The binder covered a surface where the exposed edge of a β-strand lay beside a helix rich in nonpolar side chains, with short loops around the rim. This surface belonged to a DUF4365 domain-containing protein from Actinomycetes, and the starting design was an 82-residue minibinder. All structures and binding effects described here were computed, and none was measured.

Target sequence: MEHNNHQGWFGEAFVGVLAAAAGLQHAKPQPDLGIDLEVRRDDPDPSIDARIDLQIKTQRVPDPSSLGEGITVRLEAHQYRRLIGIRQVPAFLIAVVVPQKPAHYSNASEQSLQLNHSAYWVSLAHDPYPLEGNQQRVSVTVPSKNLLTTAAIHELLDNGAPSGAAL

Starting binder sequence: MDPLDELFRRKLPRLFDRLGGLPLIPSIRQDPEAGTVTILFARDPEAPRRRAREDPEARRQMLRFARALLALAAALEAVQRQ

The binder's second strand paired with the target strand through backbone hydrogen bonds to target Q111, L113, L115 and H117. Its fourth helix ran along the target helix, from around target A21 to H6. Every change below was made in the binder. Each variant was built on the best design so far and compared with it, and changes were carried forward only where stated.

## Variant 1: A68K+Q80W

Both changes fell in the fourth helix, where A68 rested against target V17 and Q80 touched target P102 and hydrogen-bonded to its backbone. The modelled interaction got far weaker, and no reliable bound arrangement emerged. A long, charged lysine probably fitted poorly where a methyl group had met a nonpolar surface, although the bulky tryptophan may have contributed.

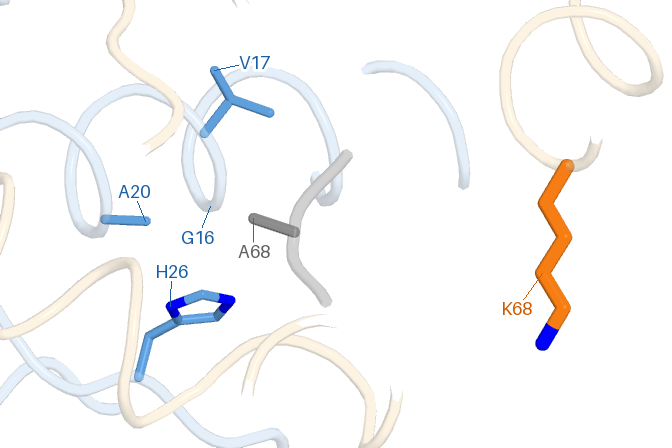
A68K laid onto the earlier design's pose near target G16, V17, A20 and H26, with the old side chain gray, the new one orange and target residues blue. Here and below, any dashes link polar atoms that lie close in one sampled model; the text follows the consensus of the predictions, so the two can differ.

## Variant 2: A78L

Near the end of the same helix, A78 touched target H6 and W9, and its backbone hydrogen-bonded to H6. The change was predicted to be harmless but brought no gain. Leucine kept the same partners, while binder I39 lost contact with target V17. The site seemed to have room for a larger side chain without offering it anything new.

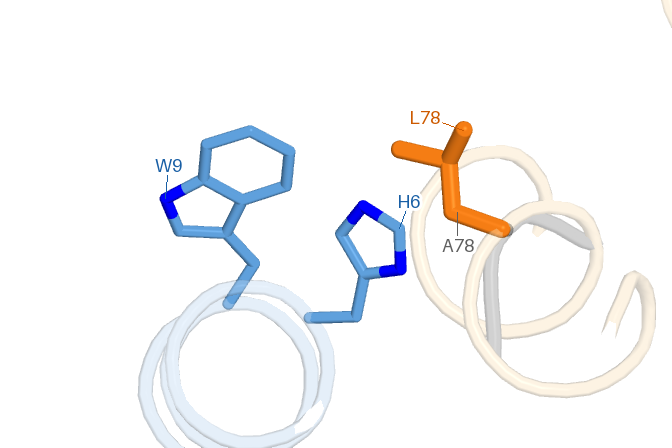
A78L beside target H6 and W9.

## Variant 3: Q30N+T36N+V37W

Q30, in the first strand, hydrogen-bonded to the backbone of target L148 and touched T149. In the second strand, T36 and V37 paired with the target backbone, their side chains meeting target Q114 and F14 respectively. This variant underperformed severely in silico and could not be placed with confidence. Tryptophan may have overfilled the valine's space, but the two asparagines could also have disturbed the strands.

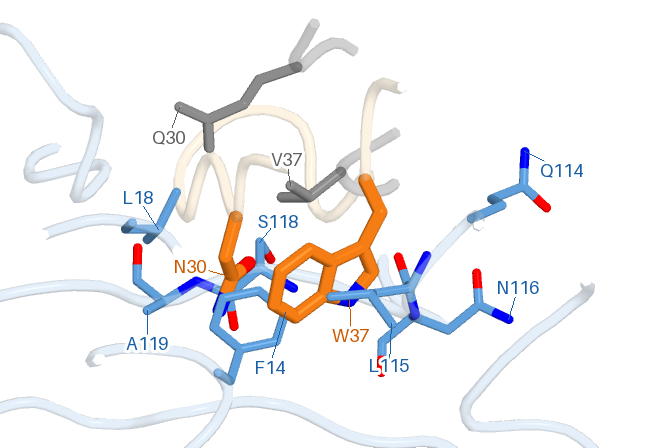
Q30N and V37W laid onto the earlier design's pose, near target F14, L18, Q114 and L115.

## Variant 4: L19D

L19, in the second helix, only grazed target E110. With aspartate there, the modelled interaction stayed about as strong. The new side chain made no lasting contact with the target, which suggested that this position lay far enough out to accept a negative charge.

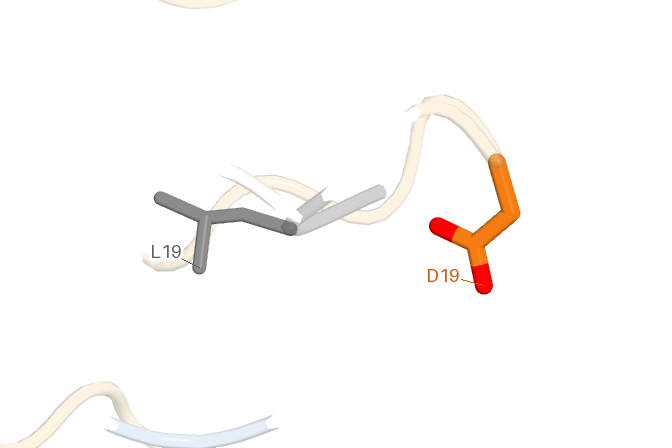
L19D with the old binder laid onto the new pose and no target residue close enough to draw.

## Variant 5: Q30I+T36R+A71M

Here the changes replaced Q30, with its hydrogen bond to target L148, T36 beside target Q114, and A71, which brushed target A13 from the fourth helix. Together they were predicted to be neutral. Isoleucine could not form the hydrogen bond and only skimmed target L18, T149 and T150. Arginine still touched Q114 but lost the backbone pairing with target H117, while methionine reached target E12 and A13. Gains and losses may have cancelled.

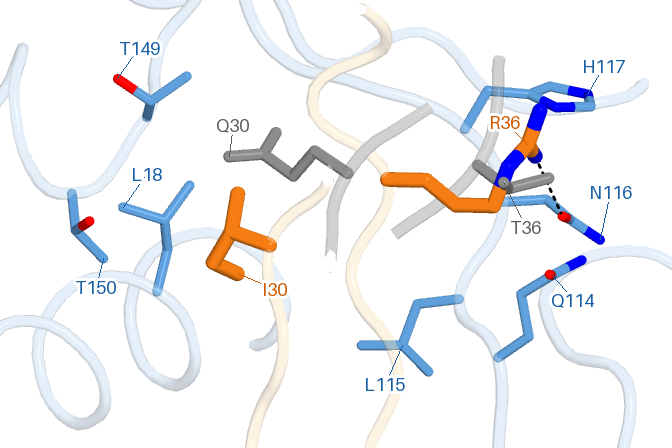
Q30I and T36R among target L18, Q114, H117, T149 and T150.

## Variant 6: R18V

From the second helix, R18 made glancing contact with target A108, S109 and E110. The variant performed on a par with the best design so far in silico. Valine had no persistent target partner, and a few contacts came and went elsewhere. The arginine's charge had apparently contributed little, despite the nearby glutamate.

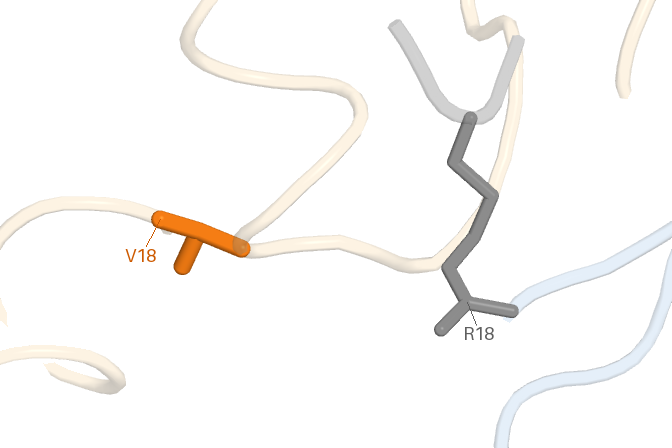
R18V with the old binder laid onto the new pose and no target residue within drawing range.

## Variant 7: T36I+L40K

Both positions lay in the second strand, T36 against target Q114 and L40 just within reach of target Q111 and S112. The modelled interaction was essentially unchanged. Isoleucine kept the Q114 contact without the backbone bond to target H117, lysine stayed marginal, and binder T38 gained contact with Q114. These side chains pointed to the strand's more polar face, which probably explained their tolerance.

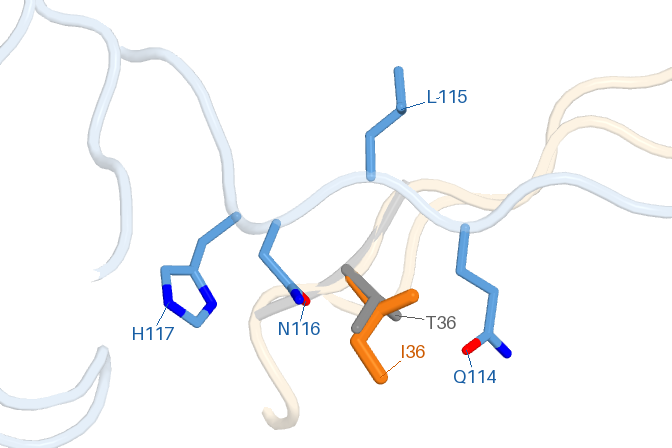
T36I beside target Q114, L115, N116 and H117.

## Variant 8: L19F+F41Y

L19 had only its faint contact with target E110, whereas F41, in the second strand, lay across target Q111, S112 and L113 and paired with the Q111 backbone. The two changes were predicted to be harmless, though no help. Tyrosine kept those contacts, reached E110 and added a hydrogen bond to the S112 backbone; F19 brushed target A108 and L113. Keeping the aromatic ring seemed sufficient, and the extra polar bond may merely have repaid the cost of displacing water.

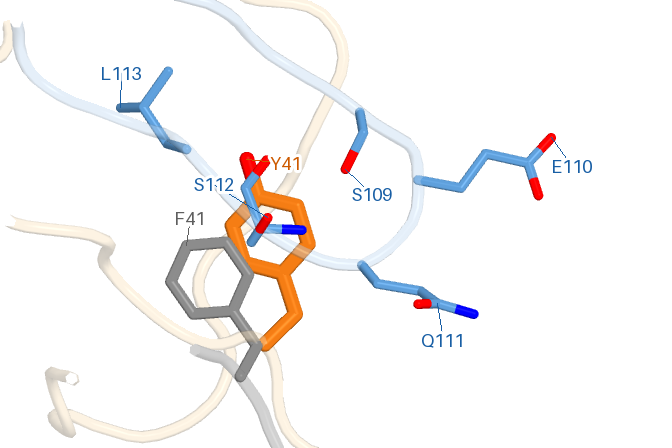
F41Y beside target residues S109 to L113.

## Variant 9: F41L

This change removed the ring that spanned target Q111, S112 and L113. The modelled interaction got weaker. Leucine preserved the backbone bond and the contact with Q111 but no longer reached S112 or L113. Because the change was made alone, it gave good evidence that a broad, flat side chain suited this site better than a smaller aliphatic one.

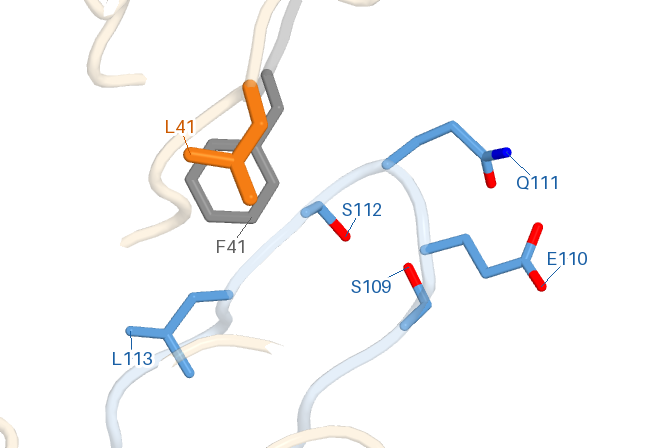
F41L beside target Q111, S112 and L113.

## Variant 10: Q30Y+F41L

The same replacement of the ring over target Q111 to L113 was joined by a change at Q30, the hydrogen-bond partner of target L148. The pair was predicted to be very harmful, leaving no dependable model of the complex. Since F41L alone had cost less, tyrosine at position 30 probably added to the damage, perhaps by crowding the target loop.

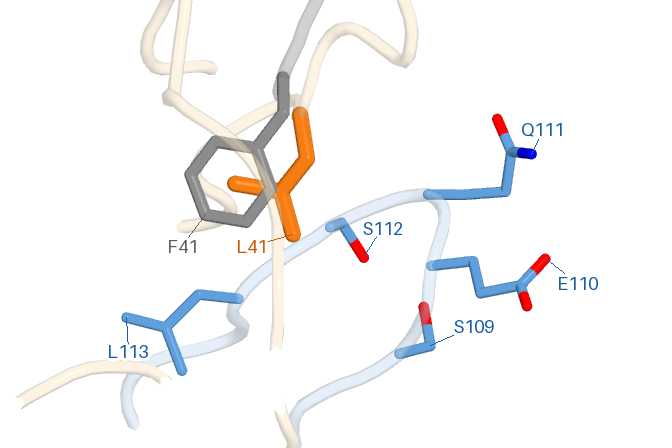
F41L, one of the two changes, near target residues S109 to L113.

## Variant 11: Q30E+I39Y

Q30 bonded to the backbone of target L148, and I39, in the middle of the second strand, sat against target V17 and L113 while pairing with the L113 backbone. In silico the variant underperformed by a wide margin, and its position on the target was uncertain. Glutamate lacks glutamine's side-chain hydrogen-bond donor, and tyrosine may have been too large for the isoleucine's niche. Either could have been responsible.

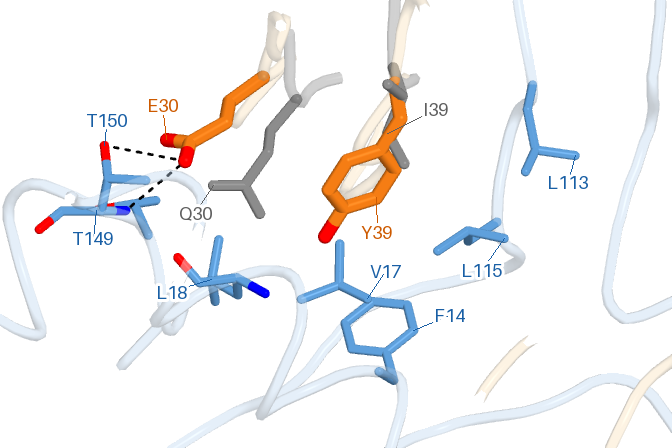
I39Y and Q30E with target V17, L113, L115, T149 and T150 among the neighbours.

## Variant 12: I39V+F41V+A75L

Two strand residues shrank: I39, against target V17 and L113, and F41, over target Q111 to L113. In the fourth helix, leucine replaced A75, which faced target W9 and F10. The modelled interaction became much weaker, with no trustworthy bound structure. Losing the ring at position 41 had already been costly, and leucine may have crowded the target's aromatic pair, but the three effects could not be separated.

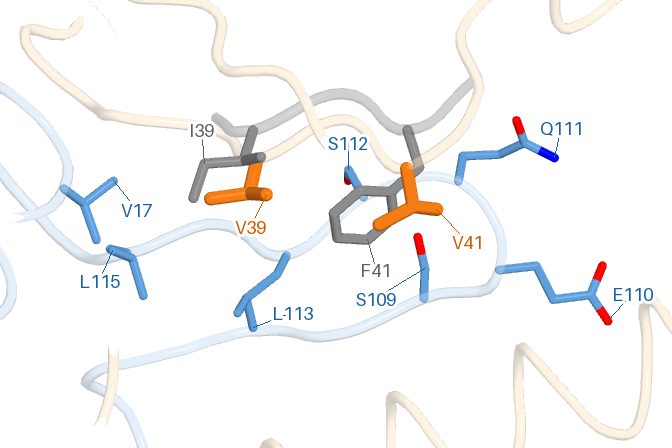
I39V and F41V near target V17, Q111, S112 and L113.

## Variant 13: L15F+P26S+Q80E

Neither L15, in the second helix, nor P26, in the first strand, had a lasting target contact; Q80 touched and hydrogen-bonded to target P102. The variant outperformed the starting design in silico and became the best design so far, with all three changes carried forward. F15 reached target A108 and S109, while S26 and E80 had no regular target partners. Binder Q61 gained a hydrogen bond to the backbone of target A20, and binder R64 met target A20 and G23. The new aromatic contact was a plausible cause, though no variant isolated it.

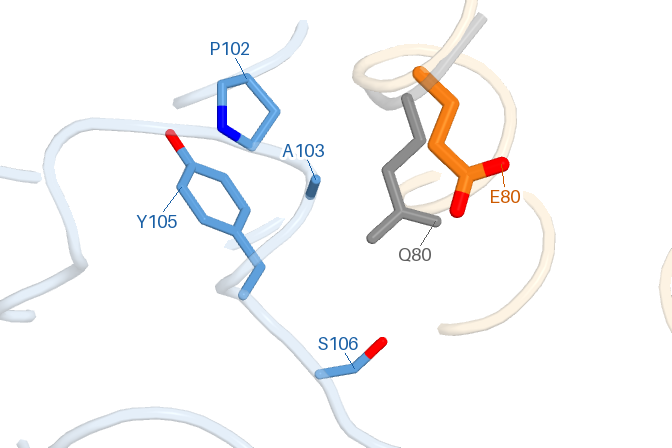
Q80E near target P102, A103, Y105 and S106.

## Variant 14: L76N

L76 extended from the fourth helix to target F10 and S106. This single change was predicted to be strongly harmful. Asparagine hydrogen-bonded to S106 but lost F10, and binder I39, Q61 and R64 each lost a contact with the target helix. One polar bond apparently could not replace a leucine fitted against an aromatic ring.

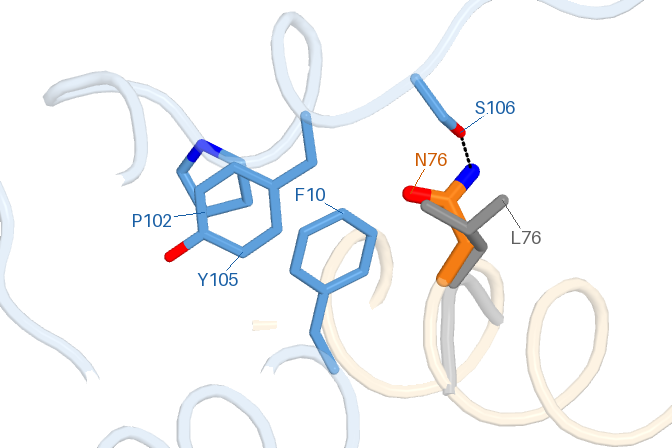
L76N near target F10, P102, Y105 and S106.

## Variant 15: L12R+S27G

L12 lay in a loop and S27 in the first strand, and neither engaged the target consistently. The modelled interaction got stronger, so both changes joined the best design so far. The new residues also stayed clear of the target, and the only added contact was between binder F15 and target L113. An indirect adjustment of the binder's fold was possible, but the contacts did not settle the cause.

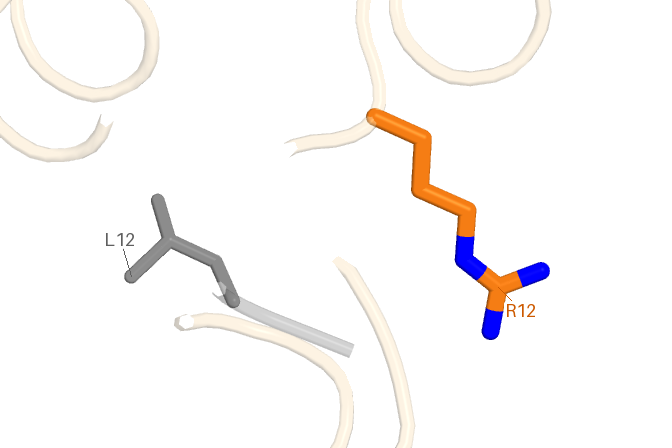
L12R with the old binder laid onto the new pose and no target residue near enough to show.

## Variant 16: I39M+Q61L+L76N

At this stage I39 touched target V17, L113 and L115, Q61 hydrogen-bonded from the fourth helix to the backbone of target A20, and L76 met target F10 and S106. The combination underperformed badly in silico. Methionine kept the isoleucine's partners, L61 traded the hydrogen bond for contact with target G23, and N76 again bonded to S106 while losing F10. L76N had been very costly alone and could have accounted for the result.

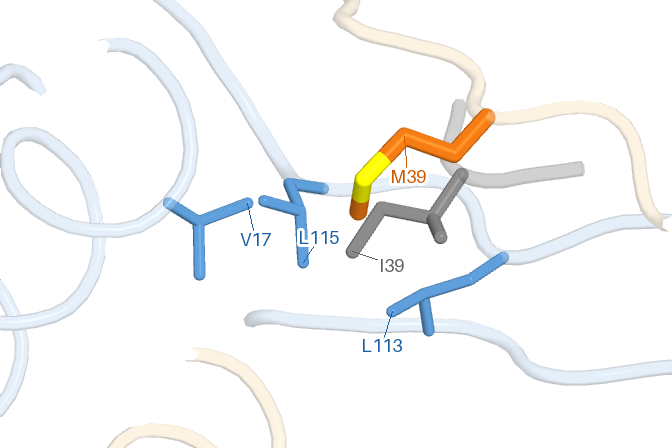
I39M beside target V17, L113 and L115.

## Variant 17: L19Y+Q30A

L19 now grazed target S109, while Q30 touched target L147 and bonded to the L148 backbone. These changes were predicted to be harmful. Tyrosine met target S109 and E110 and hydrogen-bonded to the S109 backbone, but alanine only skimmed target L18 and T150. Binder P32 and G35 also lost their links to target L147 and H117. Shortening position 30 may have loosened this corner, although similar losses had been tolerated with Q30I, and the tyrosine could not be ruled out.

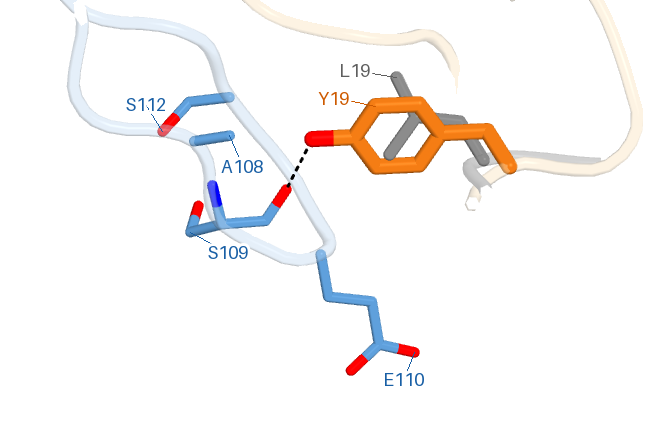
L19Y near target A108, S109, E110 and S112.

## Variant 18: P48L

P48 sat in the third helix, with no persistent target contact. The change was predicted to be helpful and was kept. Leucine did not engage the target either, but binder T38 gained target Q114 and binder F41 gained target E110, while binder L72 lost target V17. Replacing proline may have steadied the helix, though the contacts alone did not explain the gain.

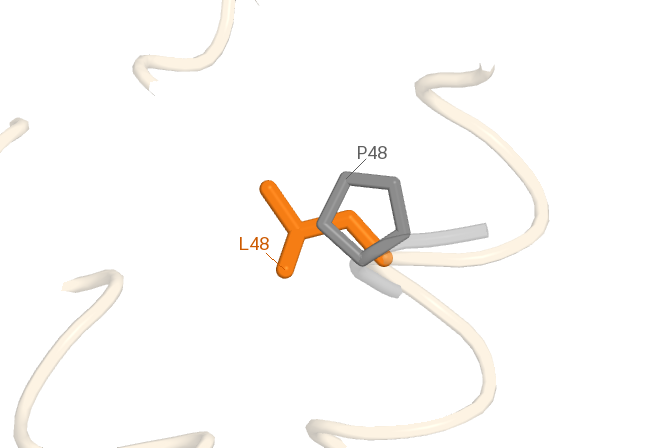
P48L, with no target residue close enough to draw.

## The final design and the target's preferences

The last variant was the best overall. It carried L12R+L15F+P26S+S27G+P48L+Q80E and far outperformed the starting design in silico, with a confidently modelled interface.

Final binder sequence: MDPLDELFRRKRPRFFDRLGGLPLISGIRQDPEAGTVTILFARDPEALRRRAREDPEARRQMLRFARALLALAAALEAVERQ

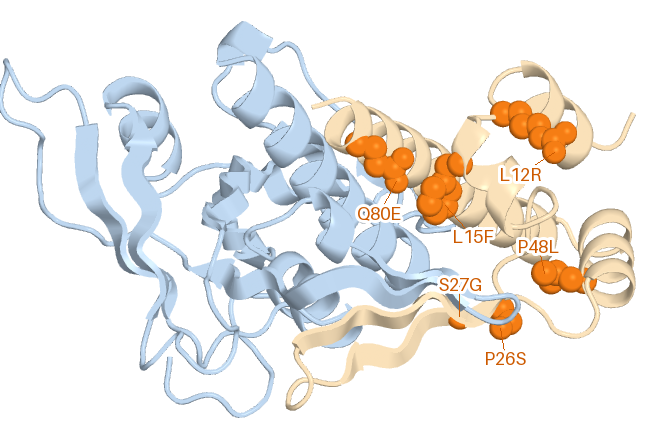
The whole final complex, with the target pale blue, the binder pale orange and side chains that differ from the start as orange spheres.

The predictions favored a binder strand paired with target Q111 to H117. Compact nonpolar residues at binder positions 37 and 39 covered target F14, V17, L18 and L113, and position 41 did best with an aromatic ring. Along the fourth helix, binder F65, L72, L76 and V79 supplied nonpolar contacts, with the clearest evidence for leucine at 76 against target F10. Small residues at binder positions 68 and 75, and glutamine at 30, appeared the safer choices, though these were tested only in combinations.

The predictions argued against asparagine at binder position 76 and loss of the ring at 41 and, less certainly, against bulky residues at 30, 37, 39, 68 and 75. Binder positions 18, 19, 36, 40 and 78 accepted some substitutions without benefit. The favored variants left the central residues intact and changed the periphery, where only F15 among the new side chains kept a direct contact, with target L113.